Mutating a nanobody against a manganese transport regulator

The target is a manganese transport regulator from Bacillota: MNHKDKFHTVRGYALQNQGSQDLTPSMEDYLEMIYRLSRDKKYTRINDLAVALNVQPPSATKMVRRLAKANYLKYERYGAVELTPKGEEMGAKLLKRHQTLESFFRLLGVTENLLKDTEKIEHSLSEETLNCISVFMEFTRTHPEIIKLFHQYLQANKHKLKT

The starting binder is a nanobody: EVQLVESGGGVVQPGGSLRLSCAASGFTLSSYYMYWYRQAAGIERELIAAIRSGRPGSYVDSVKGRFTISRDNSENTMYLQMNSLRAEDTGLYYCARLRSRSDGPGGGFGYIWGQGTLVTVSS

In silico complex, binder last:
């Protein structure tokens, strides 16, 4: 039974908010991974990026050229993929988002699905929600006694975590 | 303590097979992207295969169709099955994981590496 004001999925909300300034989830994944892979030498290469993201090299080249056109990176044919200052800033932001969410799920007790769920959800978080999670994570670091209580409760309720 | 320990390297003839193992301790292997790198003498380490939860393995073109990355979550171990080995596959093979914030101070940058296992393909 459908109503005229239908529930929107997470993907539907993302598409509604996708303006000319917003990165797609795929573009975000690429920028984050380029940031991760280029910390030591300040660059990476198409083949390393393609393997790390589990995509074909032509697909990686196409996305890298798209990101270069948007001034997130510089790419020379057969050469290095190097972030611009704009790309560095965005890559760092995306990595911090990933790590914040991953740490939150780990604290909650997620193990087997940790990476899968982090990657699914991170693209859909509003900045407000991410900031709230960040504040909560700081709270837990400054109140270790509360985390001990939560982990004791979690251990006592282990059976509820089974599906 | 987080550790990665590779094993299964050895000497093999061209066309032969080897299975490398990467035993993980101190973390749940399926919660992370896991990688195989190799390093031939005088060359930078090359990322050759990667695996993440719920996805097929990915490979550099030079090993695609010959190498298979897999894992056994019950043994917390990652594998690299190497078939149809060639002389150019000779090198030191490393498993690796990206660091996260949960790895303590300085987490989130760089890799955690194993010590490597040597594969020699010679006729």

The site is mostly helical. It mixes greasy target residues (M33, L37, V51, A52, L115) with charged ones (R36, R39, D48, R106, E119), and the nanobody meets it with its framework and its three binding loops, CDR1 to CDR3. Both chains are numbered sequentially, without an antibody numbering scheme.

All structures and binding changes here come from a structure prediction model's assessment of each variant, not from measurement. Each mutant is made from, and compared with, the template, meaning the best design so far.

1. What does F109D do in CDR3? Computed binding goes down. The phenylalanine rests against target R39, and with aspartate the model cannot place the nanobody reliably. An acid near an arginine looks attractive, but proximity does not guarantee a salt bridge.

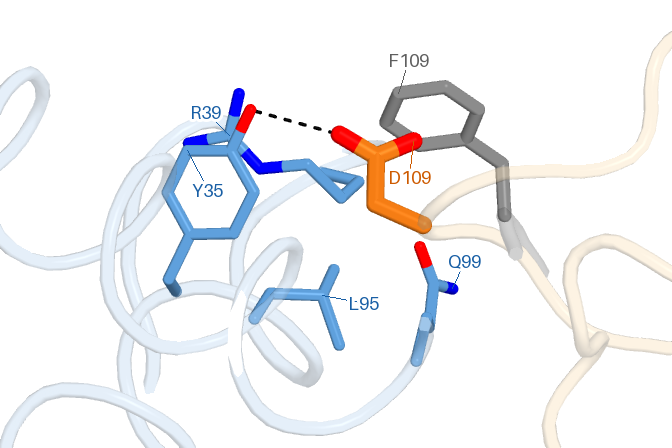
F109D beside target Y35, R39, L95 and Q99, with the old side chain gray, the new one orange and target residues blue. The close-ups each come from a single predicted structure, whose polar contacts are dashed; the text goes by what most predictions agree on, which may be fewer bonds.

2. How does Y33N fare in CDR1? It underperforms in silico. The tyrosine lies against target M33, L115 and E119 and hydrogen-bonds to E119. The mutant has no dependable docking, perhaps because asparagine is too short to reach these partners.

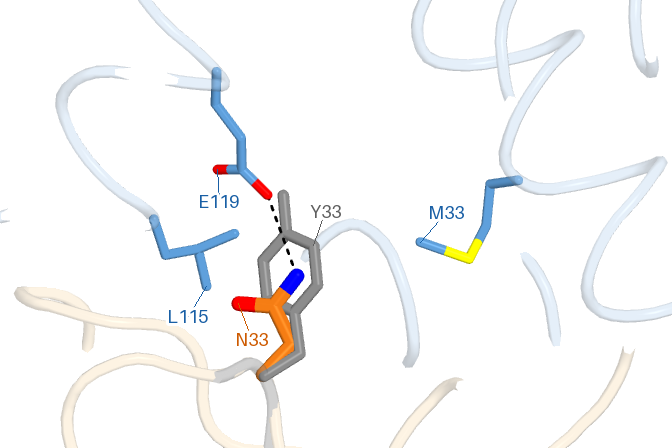
Y33N with target M33, L115 and E119.

3. What about P56T and S58Q together in CDR2? The predicted effect is negative. Binder P56 only grazes target N54, while S58 hydrogen-bonds to the backbone of target V51 and touches V51 and N54. The mutant's placement is uncertain. Glutamine may be too long for that close fit, or losing proline may loosen the loop, but the two mutations cannot be separated.

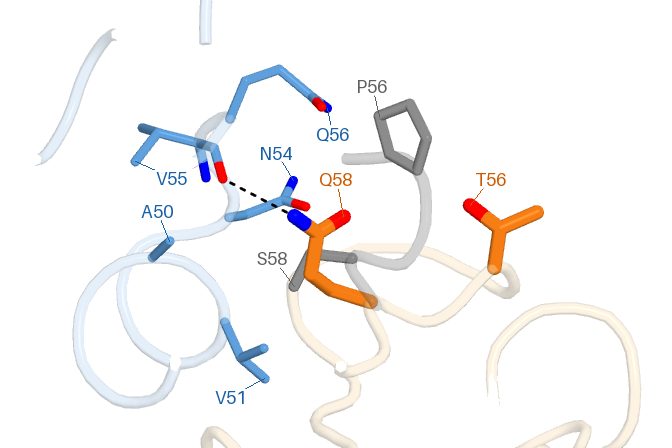
P56T and S58Q near target V51, N54 and Q56.

4. Does Y32Q in CDR1 change anything? Computed binding goes up sharply, and this mutant becomes the template. The tyrosine hydrogen-bonds to target R106, whereas glutamine only brushes target E102, R106 and L115. Elsewhere, binder L47 gains a backbone hydrogen bond to target D48 and binder Y111 meets target D40, while binder R101 stops packing against target Q99. Glutamine's own contacts do not explain the gain, so removing the ring may let the whole nanobody settle better.

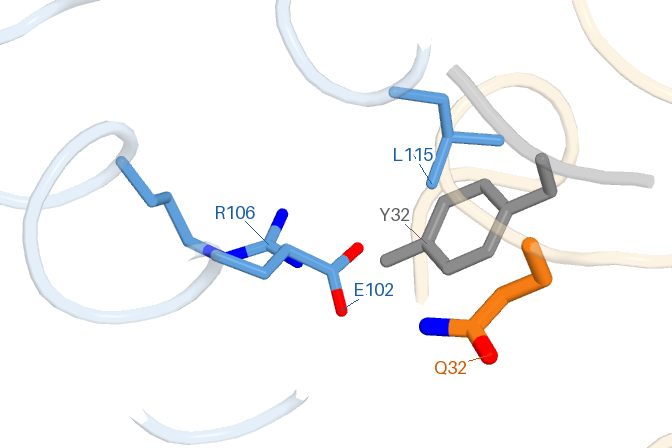
Y32Q with target E102, R106 and L115.

5. How does F109D behave on this template? It is predicted to bind more weakly. Old and new side chains both just skim target R39, but binder L47 loses its backbone hydrogen bond to target D48. The cost may therefore arise away from the mutated residue.

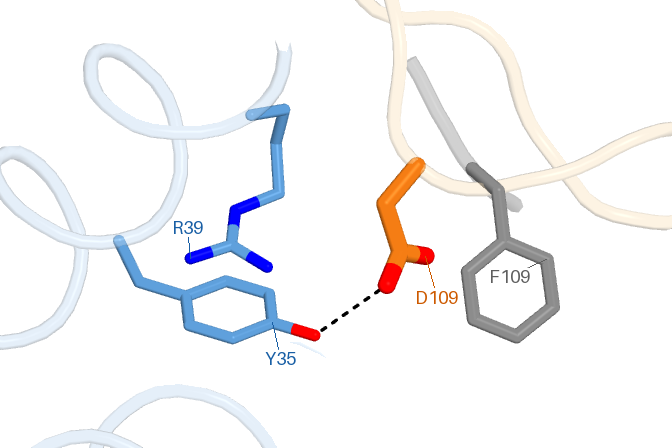
F109D beside target Y35 and R39.

6. What happens when R52E reverses a charge in CDR2? It is predicted to be strongly deleterious. The arginine lies against target E119 and forms a salt bridge with it, and the mutant yields no trustworthy complex. Attraction has probably become repulsion between two acids.

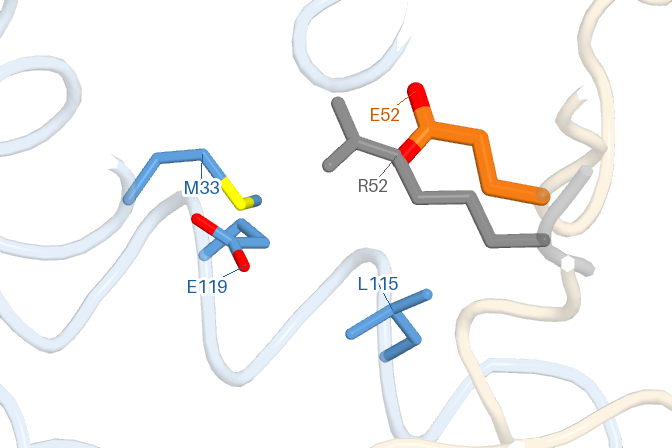
R52E with target M33, L115 and E119.

7. What does Y33N do with Q32 next door? It underperforms in silico by a wide margin. In this template the tyrosine touches target M33, R36, L115 and E119 and keeps its hydrogen bond to E119. Asparagine again leaves the docking unresolved, consistent with a need for reach here.

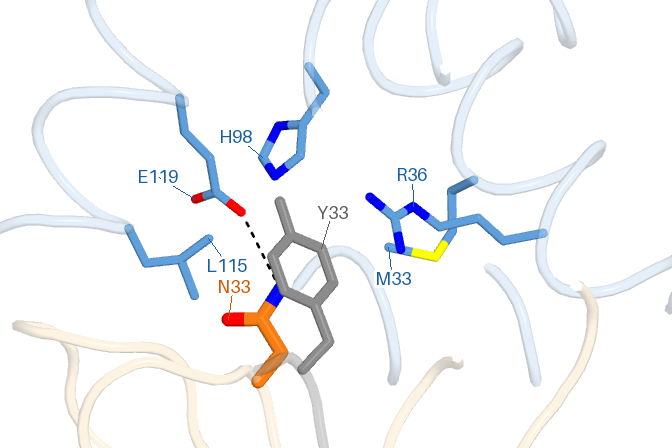
Y33N among target M33, R36, L115 and E119.

8. How does an aromatic ring do in CDR3, through L98F? The mutant is predicted to bind more tightly and becomes the template. Leucine contacts target R36, R39 and L95, while phenylalanine sits against M33, R36 and L37. The broad ring plausibly covers this largely greasy patch better. Binder Y35 also picks up target A52 and binder R101 regains target Q99, though binder Y111 eases off target D40.

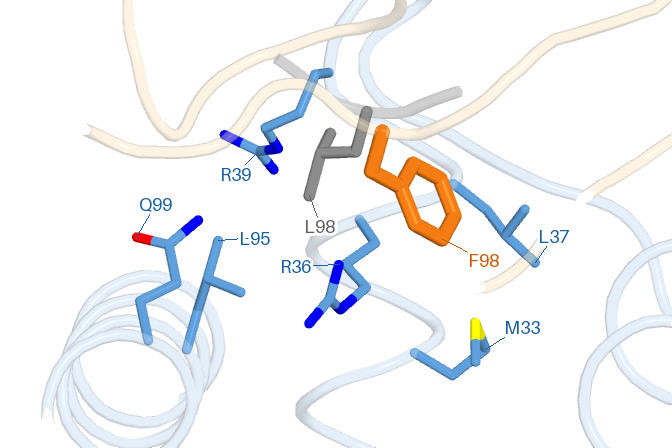
L98F with target M33, R36, L37, R39 and L95.

9. What if R101I makes a charged CDR3 position hydrophobic? It is predicted to be neutral, and the template keeps arginine. Both side chains lean on target Q99, suggesting that this contact does not need a charge.

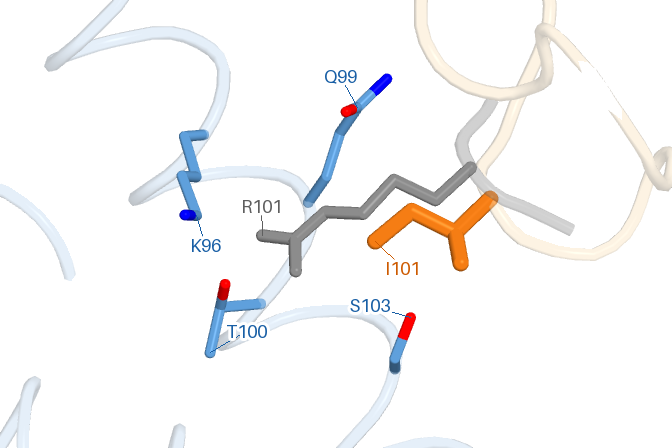
R101I near target K96, Q99, T100 and S103.

10. What comes of pairing S58H in CDR2 with R99Y in CDR3? Computed binding goes down steeply. Binder S58 hydrogen-bonds to the backbone of target V51 and touches N54, and binder R99 makes a backbone hydrogen bond to target Q99. The model finds no convincing arrangement for the mutant. Either new ring could crowd a close contact, so neither takes the blame alone.

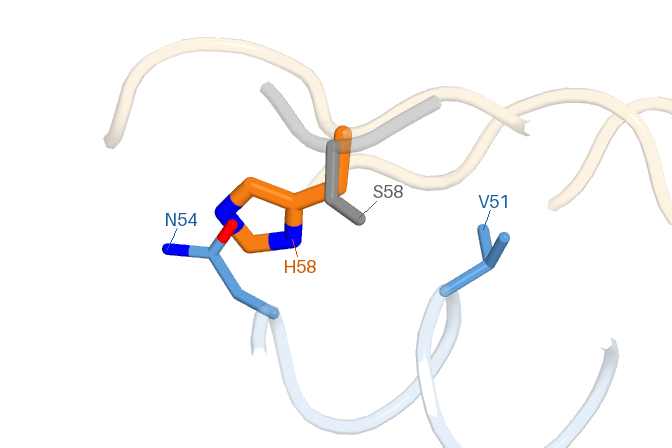
S58H beside target V51 and N54.

11. What follows when Y33F removes just a hydroxyl? The predicted effect is negative. Phenylalanine keeps target L115 and adds M33, but gives up the packing and hydrogen bond with E119. Binder F98 also loses target L37. A ring alone seems insufficient beside this acid.

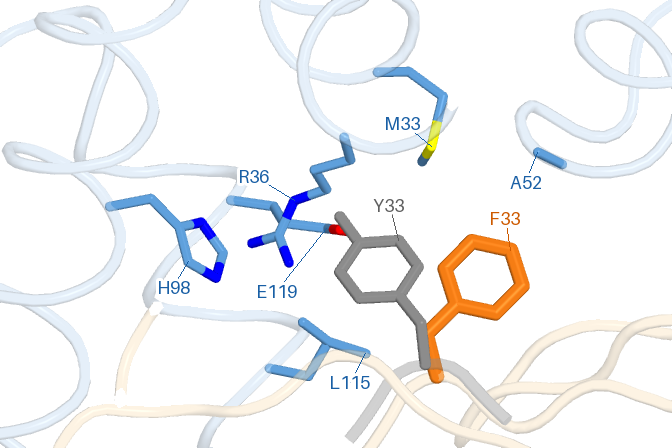
Y33F with target M33, R36, L115 and E119.

12. How do F109D and Y111L work together in CDR3? The pair outperforms the template in silico, and both mutations are carried forward. F109 now rests on target Y35. Aspartate keeps that contact, adds a hydrogen bond to it, and reaches target R39 and L95. Binder Y111 lightly touches target R36, L37 and D40, while leucine has no lasting contact. Since F109D alone underperforms on earlier templates, its new fit may depend on L111, F98 or both, and neither mutation in the pair can claim the gain alone.

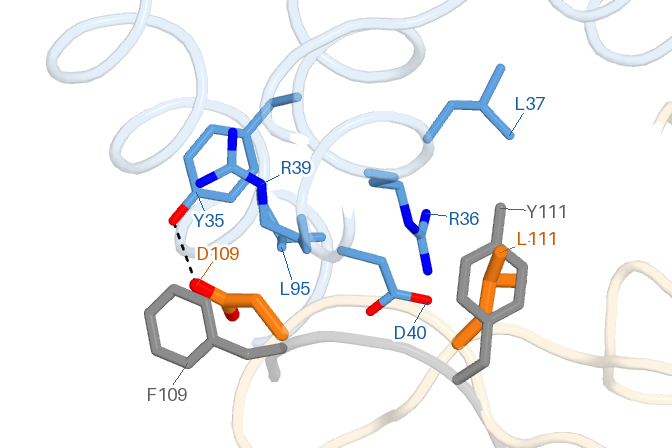
F109D and Y111L with target Y35, R36, L37, R39, D40 and L95.

13. What does shortening a CDR3 side chain with R101S do? Computed binding holds about level, and the template stays. Arginine touches target Q99 but sits near the like charge of target R141. Serine instead hydrogen-bonds to target S103, so the gains and losses may cancel.

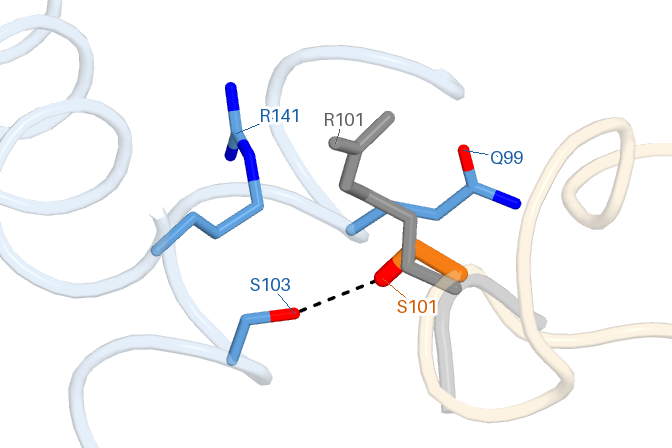
R101S with target Q99, S103 and R141.

14. What about a positive charge in CDR1, through Y33K? It is predicted to be neutral, so tyrosine remains. Lysine still lies against target L115 and replaces the hydrogen bond to E119 with a salt bridge. Binder R101 gains a hydrogen bond to target Q99, while binder V60 loses target V51. Apparently the ring is optional if the side chain is long and its tip can pair with the acid.

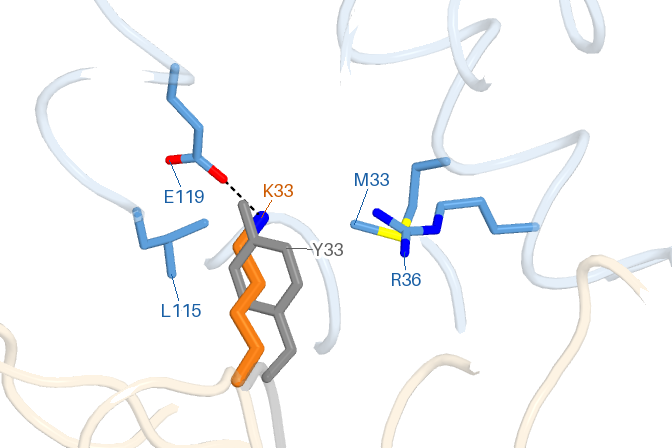
Y33K among target M33, R36, L115 and E119.

15. How does a larger CDR3 ring fare, with F98W? The mutant is predicted to bind more weakly and is set aside. Tryptophan retains target R36 and L37 but loses M33, which suggests that it fits the patch less neatly than phenylalanine.

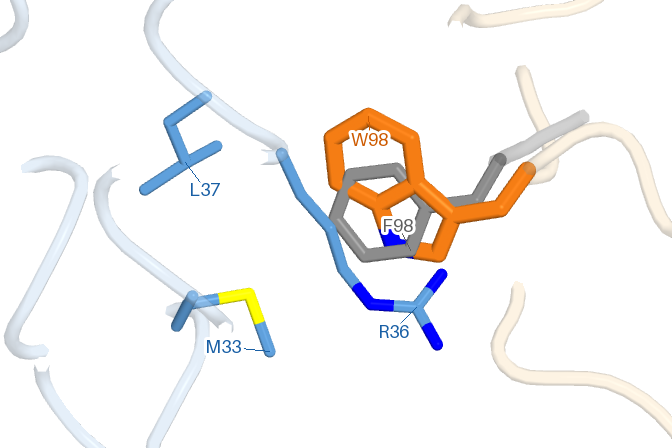
F98W with target M33, R36 and L37.

The best design carries Y32Q, L98F, F109D and Y111L. It far outperforms the starting nanobody in silico, and its interface is confidently predicted.

Its sequence is: EVQLVESGGGVVQPGGSLRLSCAASGFTLSSQYMYWYRQAAGIERELIAAIRSGRPGSYVDSVKGRFTISRDNSENTMYLQMNSLRAEDTGLYYCARFRSRSDGPGGGDGLIWGQGTLVTVSS

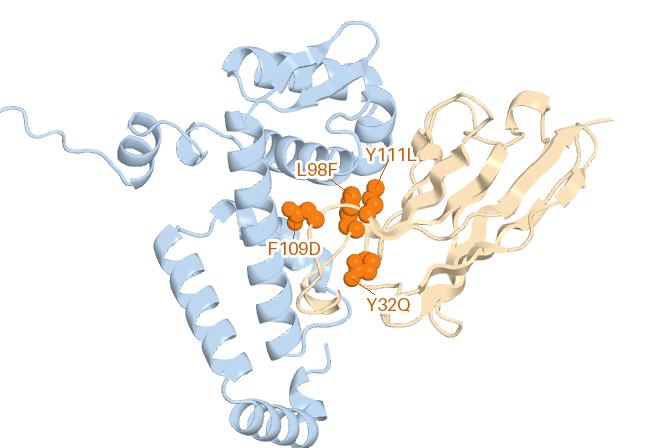
The final complex, with the target pale blue, the binder pale orange and the side chains changed by Y32Q, L98F, F109D and Y111L as orange spheres.

So what does this target want? The predictions favor two binder partners for target E119: a positive charge at position 52, and a long side chain at 33 that covers target L115 and donates a hydrogen bond, either tyrosine or lysine. At binder position 98 they prefer phenylalanine to leucine or tryptophan, set against target M33, R36 and L37. They also favor glutamine over tyrosine at 32, and aspartate at 109 only in the design that also has F98 and L111. Position 101 tolerates arginine, isoleucine or serine.

The modelled interface also rests on binder S58 against target V51 and N54, and on the framework. There, binder L47 covers target D48, V51 and A52, and binder E44 forms salt bridges with target K41 and R45.

The predictions argue against an acid at binder position 52 and a short or purely hydrophobic residue at 33. They also suggest caution with larger residues at 58, although those appear only alongside a second mutation.